The binder, a nanobody, covered a mixed surface of a response regulatory domain-containing protein from Gammaproteobacteria: an exposed β-strand edge, the helices on either side of it and nearby loops.

Target sequence: MENNKSGTILVVEDEPGVRDVAVQMLEFAGFDVIEAVDAASGLQRFKENPQIDLVFTDVIMPGGTSGIEMSKEILVQNPHILILLATGYLDKAEALIDKAAHSSNIAGVAKPYDINIIPDLISSMISSASAEPL

Starting nanobody: QVQLVETGGGLVQPGGSLRLSCTASGFFSGFIELTWYRQAPGKQRELVAVIRGRGSRTNYTDSVRGRFTISRDNTKNMVYLQMNSLKPEDTAVYYCNVEGFRSWGQGTQVTVSS

In silico complex, binder last:
Amino acid sequence: MENNKSGTILVVEDEPGVRDVAVQMLEFAGFDVIEAVDAASGLQRFKENPQIDLVFTDVIMPGGTSGIEMSKEILVQNPHILILLATGYLDKAEALIDKAAHSSNIAGVAKPYDINIIPDLISSMISSASAEPL
Amino acid sequence: QVQLVETGGGLVQPGGSLRLSCTASGFFSGFIELTWYRQAPGKQRELVAVIRGRGSRTNYTDSVRGRFTISRDNTKNMVYLQMNSLKPEDTAVYYCNVEGFRSWGQGTQVTVSS
């Protein structure tokens, strides 16, 4: 079976084509995927779906709230959630996150990202967090 | 693009030491499990050492236990393999990777020879 990964991923991405590719890539790998188009809908889907293991989010989105701001709010509500940020400004995002509460659950990947690697990275994040008590 | 780059290999005499470095580019995380592997000529790639989580859990294959030490510097996004008391049997190309990744770096050659 090609889809041997497991977990529930919230994908937050405003561009429909990019979002569709991300959803398809993760579903093909075996993840359950919930999608949102912006930070507001991302927060709503998070509240509605306690089974979410990881949020995969773009950093820059329309509507004034960044993926980083959304992620900080999510982590206040549930400090065990894992965050994977996708950003064109990886070093800047890393520096901002290093100062944030619960930053140990946040990872980042540079855009453009390799769709062949993201499912493996997400799976590794989930399994690594499960093996290391907070 | 996500890459893991291995450095620090070289030629040493038996009993010598080397320190290998694994540098991640294109991603950051302070908790992902990272593993050093090695592949000797004509052999399958084998696990050498693993570091899990935030650096508190390590494990080693039996042939290197007590001689090799894996460590992590999360502030520099780097993982190291300190190799002491090197033996000719340790001659191999050394790779670092995240468990489950199907892409490999070029590795770094370690040669232990008198």

Numbering is sequential along each chain, not by an antibody scheme. Every structure and binding effect described here was calculated, and none was measured.

Initially, the nanobody's CDR1 lay along target residues A107 to A110, while CDR3 rested on the helix carrying I117 to M125 and CDR2 reached neighbouring loops. Each step made one mutation in the parent, meaning the leading design at that point, and was compared with it.

## Step 1: R102F

R102, in the binder's CDR3, formed a salt bridge with target D120. With phenylalanine in its place, the variant underperformed in silico and was dropped. It could not be placed reliably on the target. An uncharged ring cannot pair with a carboxylate, so losing the salt bridge was a plausible cause.

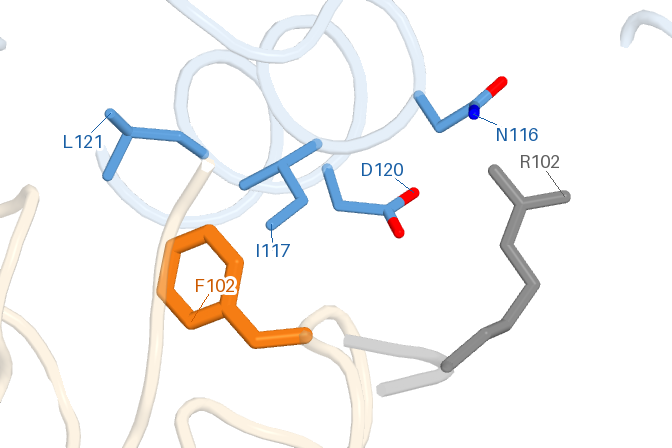
R102F overlaid on the parent's pose near target I117, D120 and L121, with the old side chain gray, the new one orange and target residues blue. Only one of the repeated predictions is pictured each time, with dashes for its possible hydrogen bonds; a bond that most other predictions lack is treated as absent in the text.

## Step 2: F28H

CDR1 residue F28 sat against target L90, A93, E94, A107 and G108, and shared a backbone hydrogen bond with G108. Computed binding went down with histidine, so the starting design remained the parent. The variant's pose was too uncertain to interpret, but a smaller, more polar ring probably suited this largely nonpolar pocket less well.

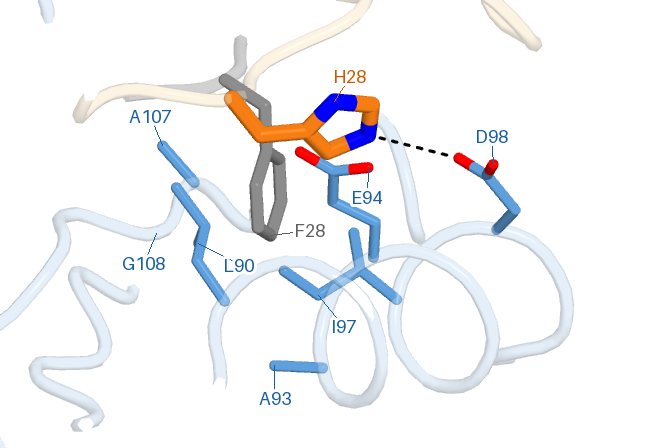
F28H among target L90, A93, E94, I97 and G108.

## Step 3: S56G

S56, in CDR2, only grazed target E132. Glycine here came out ahead in the prediction and was carried forward. G56 had no persistent contact with the target, but nearby binder R54 gained one with target L134. The more flexible backbone may have let CDR2 settle against the target's C-terminal tail.

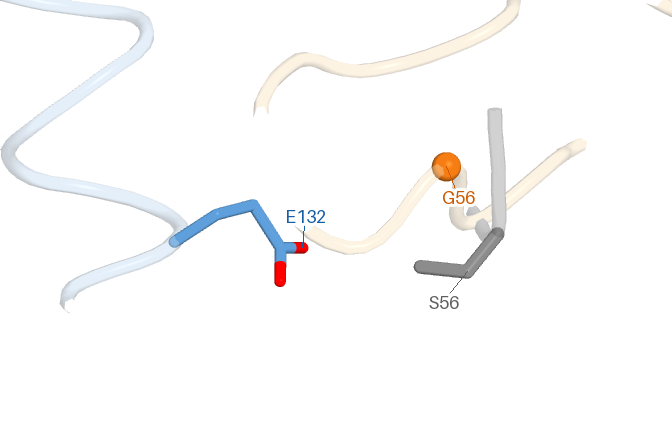
S56G beside target E132.

## Step 4: F101Y

In CDR3, F101 rested on target D120 and L121. Tyrosine was predicted to destabilize the complex severely and was rejected. No dependable pose emerged. Since the only addition was a hydroxyl, the site may have lacked room for a longer side chain or a partner for its polar tip.

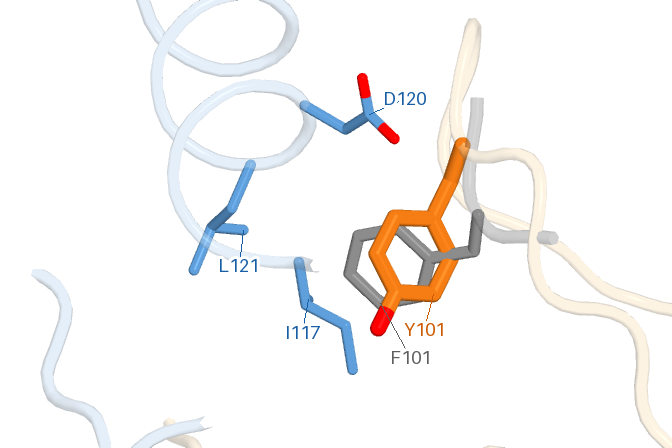
F101Y near target I117, D120 and L121.

## Step 5: E99K

This mutation reversed the charge of CDR3 residue E99, which made only marginal contact with target S124 in the parent. The predicted effect was positive, and K99 was kept. Its backbone hydrogen-bonded to S124, while binder S29 lost contact with target A107 and binder R54 with target L134. The lysine formed no salt bridge, so any benefit from its charge may have been a longer-range attraction to the acidic target.

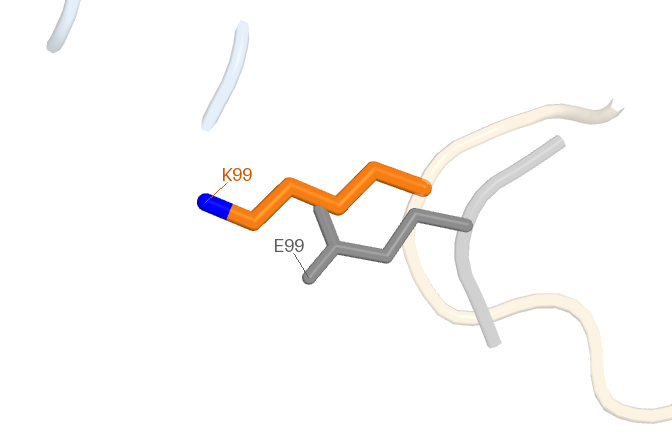
E99K, with no target residue close enough to be drawn.

## Step 6: E33D

E33, in CDR1, hydrogen-bonded through its backbone to target S128. The shorter aspartate outperformed it in silico and joined the parent. D33 kept the bond and also nestled against S128. Binder R52 gained a hydrogen bond to the backbone of target E132, and binder S29 regained target A107, although binder R102 now lay near the like-charged target K5. The shorter side chain may have allowed a closer fit.

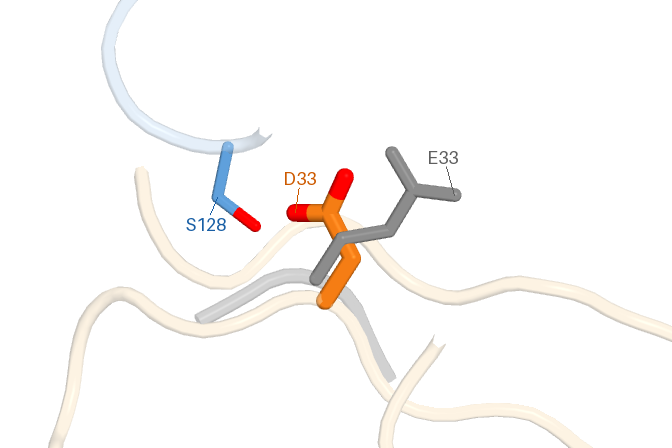
E33D beside target S128.

## Step 7: G100A

CDR3 residue G100 just brushed target D120. Adding a methyl group sent computed binding sharply down, and glycine stayed. A100 touched target S124, but the backbone hydrogen bonds from binder K99 to S124 and binder R102 to D120 disappeared, as did binder R54's contact with target A129. Even a small side chain seemed to push CDR3 out of position on the helix.

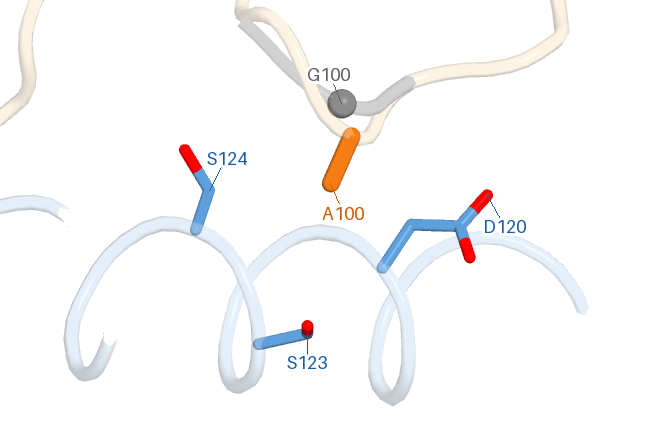
G100A near target D120, S123 and S124.

## Step 8: S29A

S29, in CDR1, lay against target A107. Alanine was predicted to stabilize the complex, and the variant became the parent. A29 itself hardly reached A107, but binder F31 gained contact with target I106, while binder R54 lost target A129. Removing a hydroxyl beside a nonpolar patch may have helped the loop seat itself, though the contacts did not settle the reason.

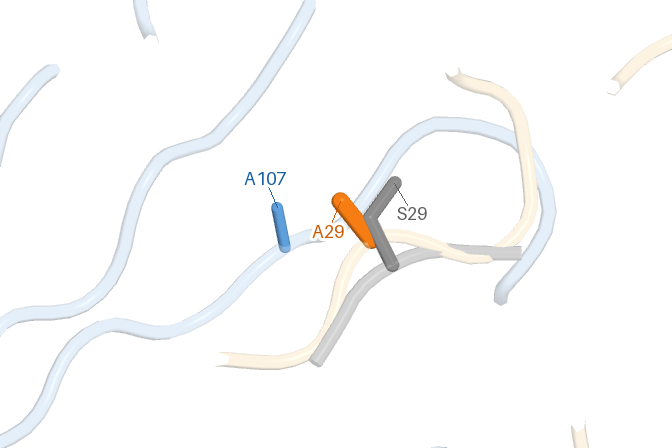
S29A beside target A107.

## Step 9: G26S

G26, in CDR1, made a backbone-to-backbone hydrogen bond with target A110. The serine variant came out far behind in the prediction and was discarded. That bond survived, but binder Q3 replaced framework V2 against target I117, and binder R52 lost target A131. The position may have required a backbone conformation, or a closeness to the strand, that glycine allows most easily.

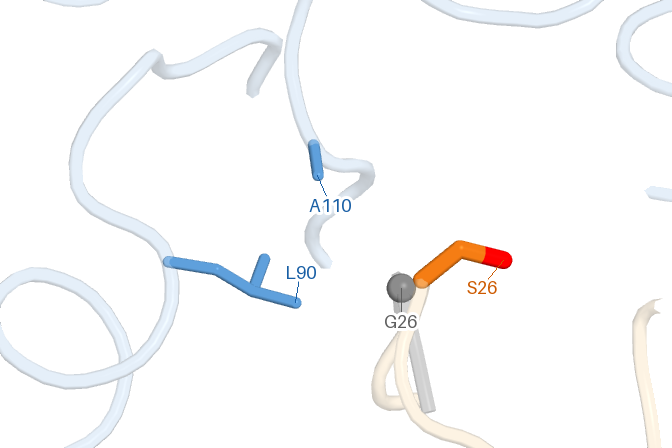
G26S near target L90 and A110.

## Step 10: I32L

CDR1 residue I32 leaned on target M125. Its isomer leucine left computed binding essentially unchanged and was not adopted. L32 touched both S124 and M125, binder F31 reached target A107, and binder R54 exchanged its hydrogen bond to target N105 for one to the backbone of S128. Binder D33 lost its bond to S128, and binder R52 lost target A131. Gains and losses apparently cancelled.

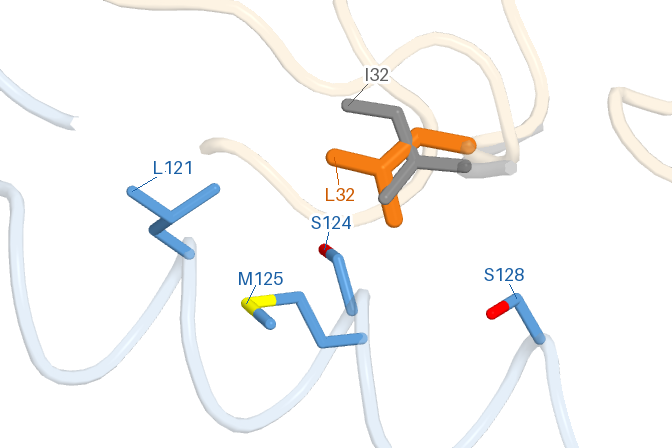
I32L among target L121, S124, M125 and S128.

## Step 11: F31I

F31, in CDR1, spanned target L82, S104, N105, I106 and M125. With isoleucine, the predicted effect was neutral, and the parent stood. I31 kept only M125 from that set and added A129. Binder I32 gained target S124, while binder R54 lost its bond to the backbone of target S104. A hydrophobic side chain reaching M125 appeared to be enough, even without a ring.

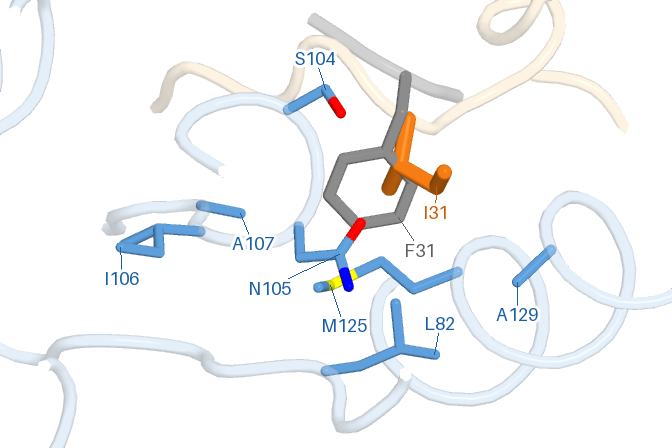
F31I near target L82, N105, M125 and A129.

## Step 12: F28H

Histidine was tried at position 28 again, now in a parent whose F28 touched target I97 as well as L90, A93, E94, A107 and G108. The variant underperformed in silico and was set aside. H28 retained E94, I97 and the backbone bond to G108, and hydrogen-bonded to target D98, but no longer lay against L90, A93, A107 or G108. Binder F31, I32 and R54 gained contacts, while R52 lost one. The new polar interaction probably could not repay the lost nonpolar burial.

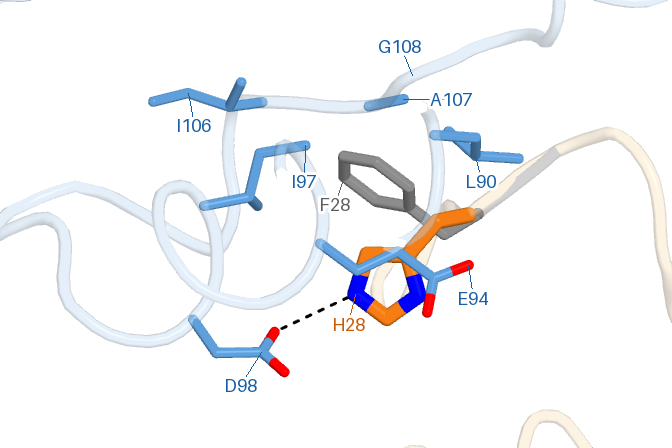
F28H among target L90, E94, I97, D98 and G108.

## Step 13: V50T

V50, in CDR2, was in contact with L134 at the end of the target's tail. For the similarly shaped but polar threonine, the predicted effect was negative, so valine remained. T50 held no lasting target contact, and binder R52 and N59 also let go of L134. Binder F31 lost target I106, while binder F27 gained target L121. The hydroxyl likely spoiled a small hydrophobic resting place for the tail.

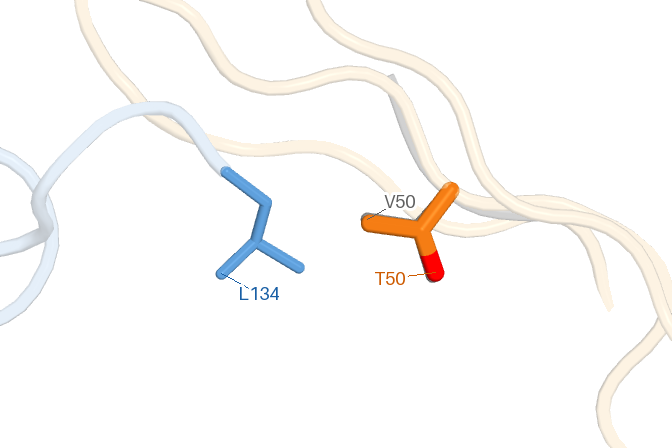
V50T beside target L134.

## Step 14: F101L

In this parent, binder F101 covered target I117, D120 and L121. Leucine came out level in the prediction and was not retained. L101 kept I117 and D120 but lost L121, while binder S103 gained I117 and binder F31 gained target A107. Together with the tyrosine result, this suggested that a nonpolar side chain of suitable length mattered more than aromaticity.

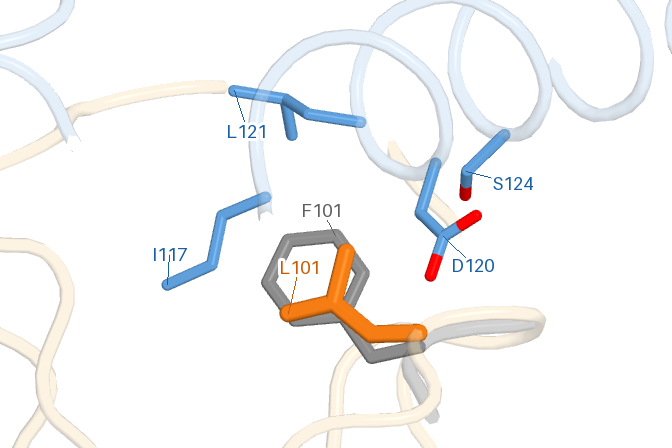
F101L near target I117, D120 and L121.

## Step 15: F28S

Serine replaced binder F28, whose ring lay between target L90, A93, E94 and I97 on the helix and A107 and G108 on the strand. Computed binding fell steeply, and the parent was unchanged. S28 kept the backbone pairing with G108 and added a hydrogen bond to that residue's backbone, but otherwise touched only E94. Binder F31 lost target I106, and binder F27 gained target L121. Leaving the pocket mostly empty was the likely cost.

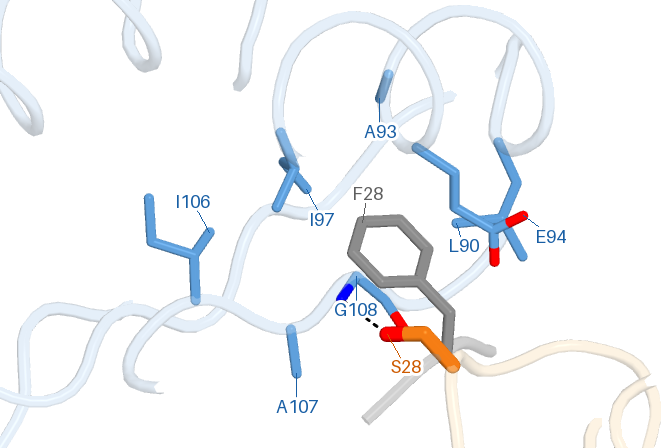
F28S among target L90, E94, I97 and G108.

## Step 16: F28L

Here binder F28, in the same pocket between target L90, I97 and the strand, became leucine. The variant underperformed by a wide margin in silico and was rejected. L28 held L90, E94 and the backbone bond to G108, but lost packing against A93, I97, A107 and G108. Binder F31 gained target A107, and binder I32 gained target S124. Hydrophobicity alone seemed insufficient: histidine had cost less than leucine or serine, pointing to a preference for a flat ring.

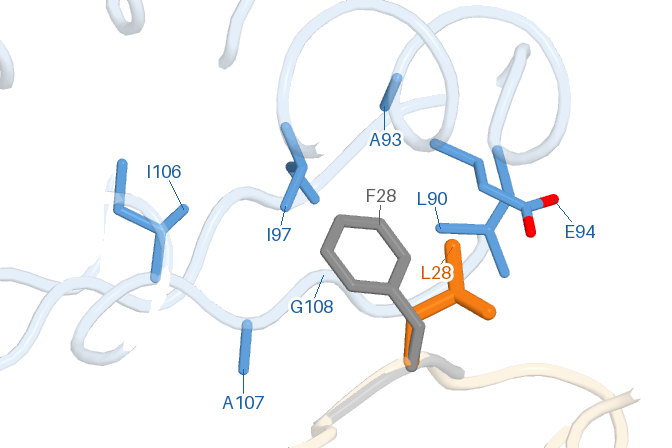
F28L among target L90, A93, E94 and I97.

## Step 17: F31W

Tryptophan enlarged binder F31, which touched target L82, S104, N105, I106 and M125. The complex was predicted to be about as stable as before, so phenylalanine stayed. W31 kept all those neighbours, added A107, S128 and A129, and hydrogen-bonded to the backbone of M125. Binder F28, however, lost target A93. As with isoleucine, the site seemed tolerant of size, and extra contacts brought no computed advantage.

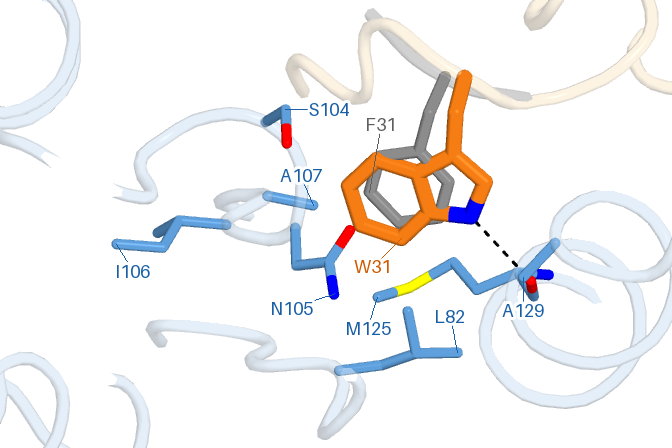
F31W among target L82, N105, I106, M125 and A129.

## Step 18: G26P

Proline replaced binder G26, the backbone partner of target A110. The predicted effect was strongly negative, and the mutation was dropped. P26 preserved the hydrogen bond and pressed against A110, while binder F27 gained target L121 and binder R54 hydrogen-bonded to target S104. These contacts did not explain the decline. As with serine, the loss of glycine's compactness or backbone freedom was a plausible cause.

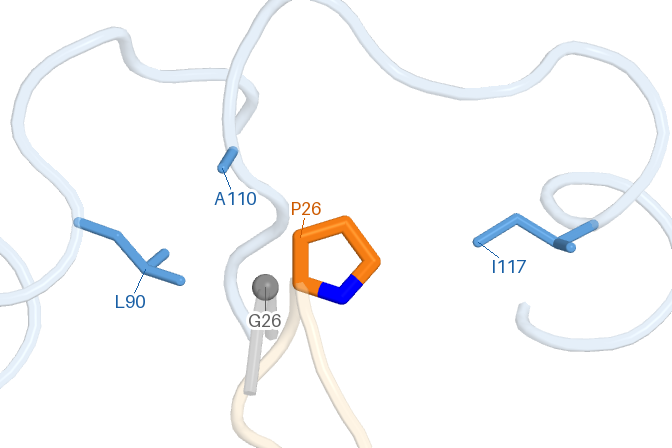
G26P near target L90, A110 and I117.

## The resulting design

The best design overall came from step 8 and carried S56G, E99K, E33D and S29A. It far outperformed the starting nanobody in silico, and its interface was modelled with confidence.

Final nanobody: QVQLVETGGGLVQPGGSLRLSCTASGFFAGFIDLTWYRQAPGKQRELVAVIRGRGGRTNYTDSVRGRFTISRDNTKNMVYLQMNSLKPEDTAVYYCNVKGFRSWGQGTQVTVSS

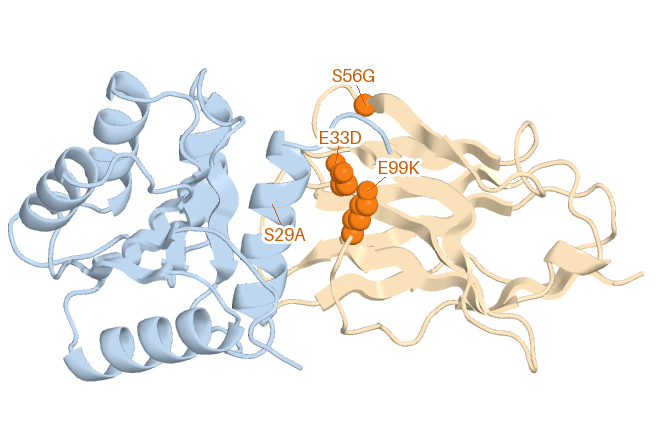
The final complex, with the target pale blue, the binder pale orange and side chains that differ from the start as orange spheres.

## What the target wanted

The predictions favored a CDR1 paired with the target's strand edge, through backbone bonds from binder G26 to A110 and binder F28 to G108. Phenylalanine suited the pocket beside target L90, A93 and I97 better than histidine, and much better than leucine or serine. Binder positions 31 and 32, against target M125, accepted each hydrophobic replacement tried.

On the target's I117 to S124 stretch, the models favored phenylalanine or leucine at binder position 101 and arginine at 102 to pair with D120. In CDR2, they preferred nonpolar V50 for target L134. The predicted gains came from the interface margins, through smaller residues at binder positions 29, 33 and 56 and lysine in place of glutamate at 99.

The predictions argued against replacing binder G26 or G100, adding a hydroxyl at 50 or 101, or trading the ring of F28 for a hydrogen bond. Additional contacts alone did not reliably improve computed binding.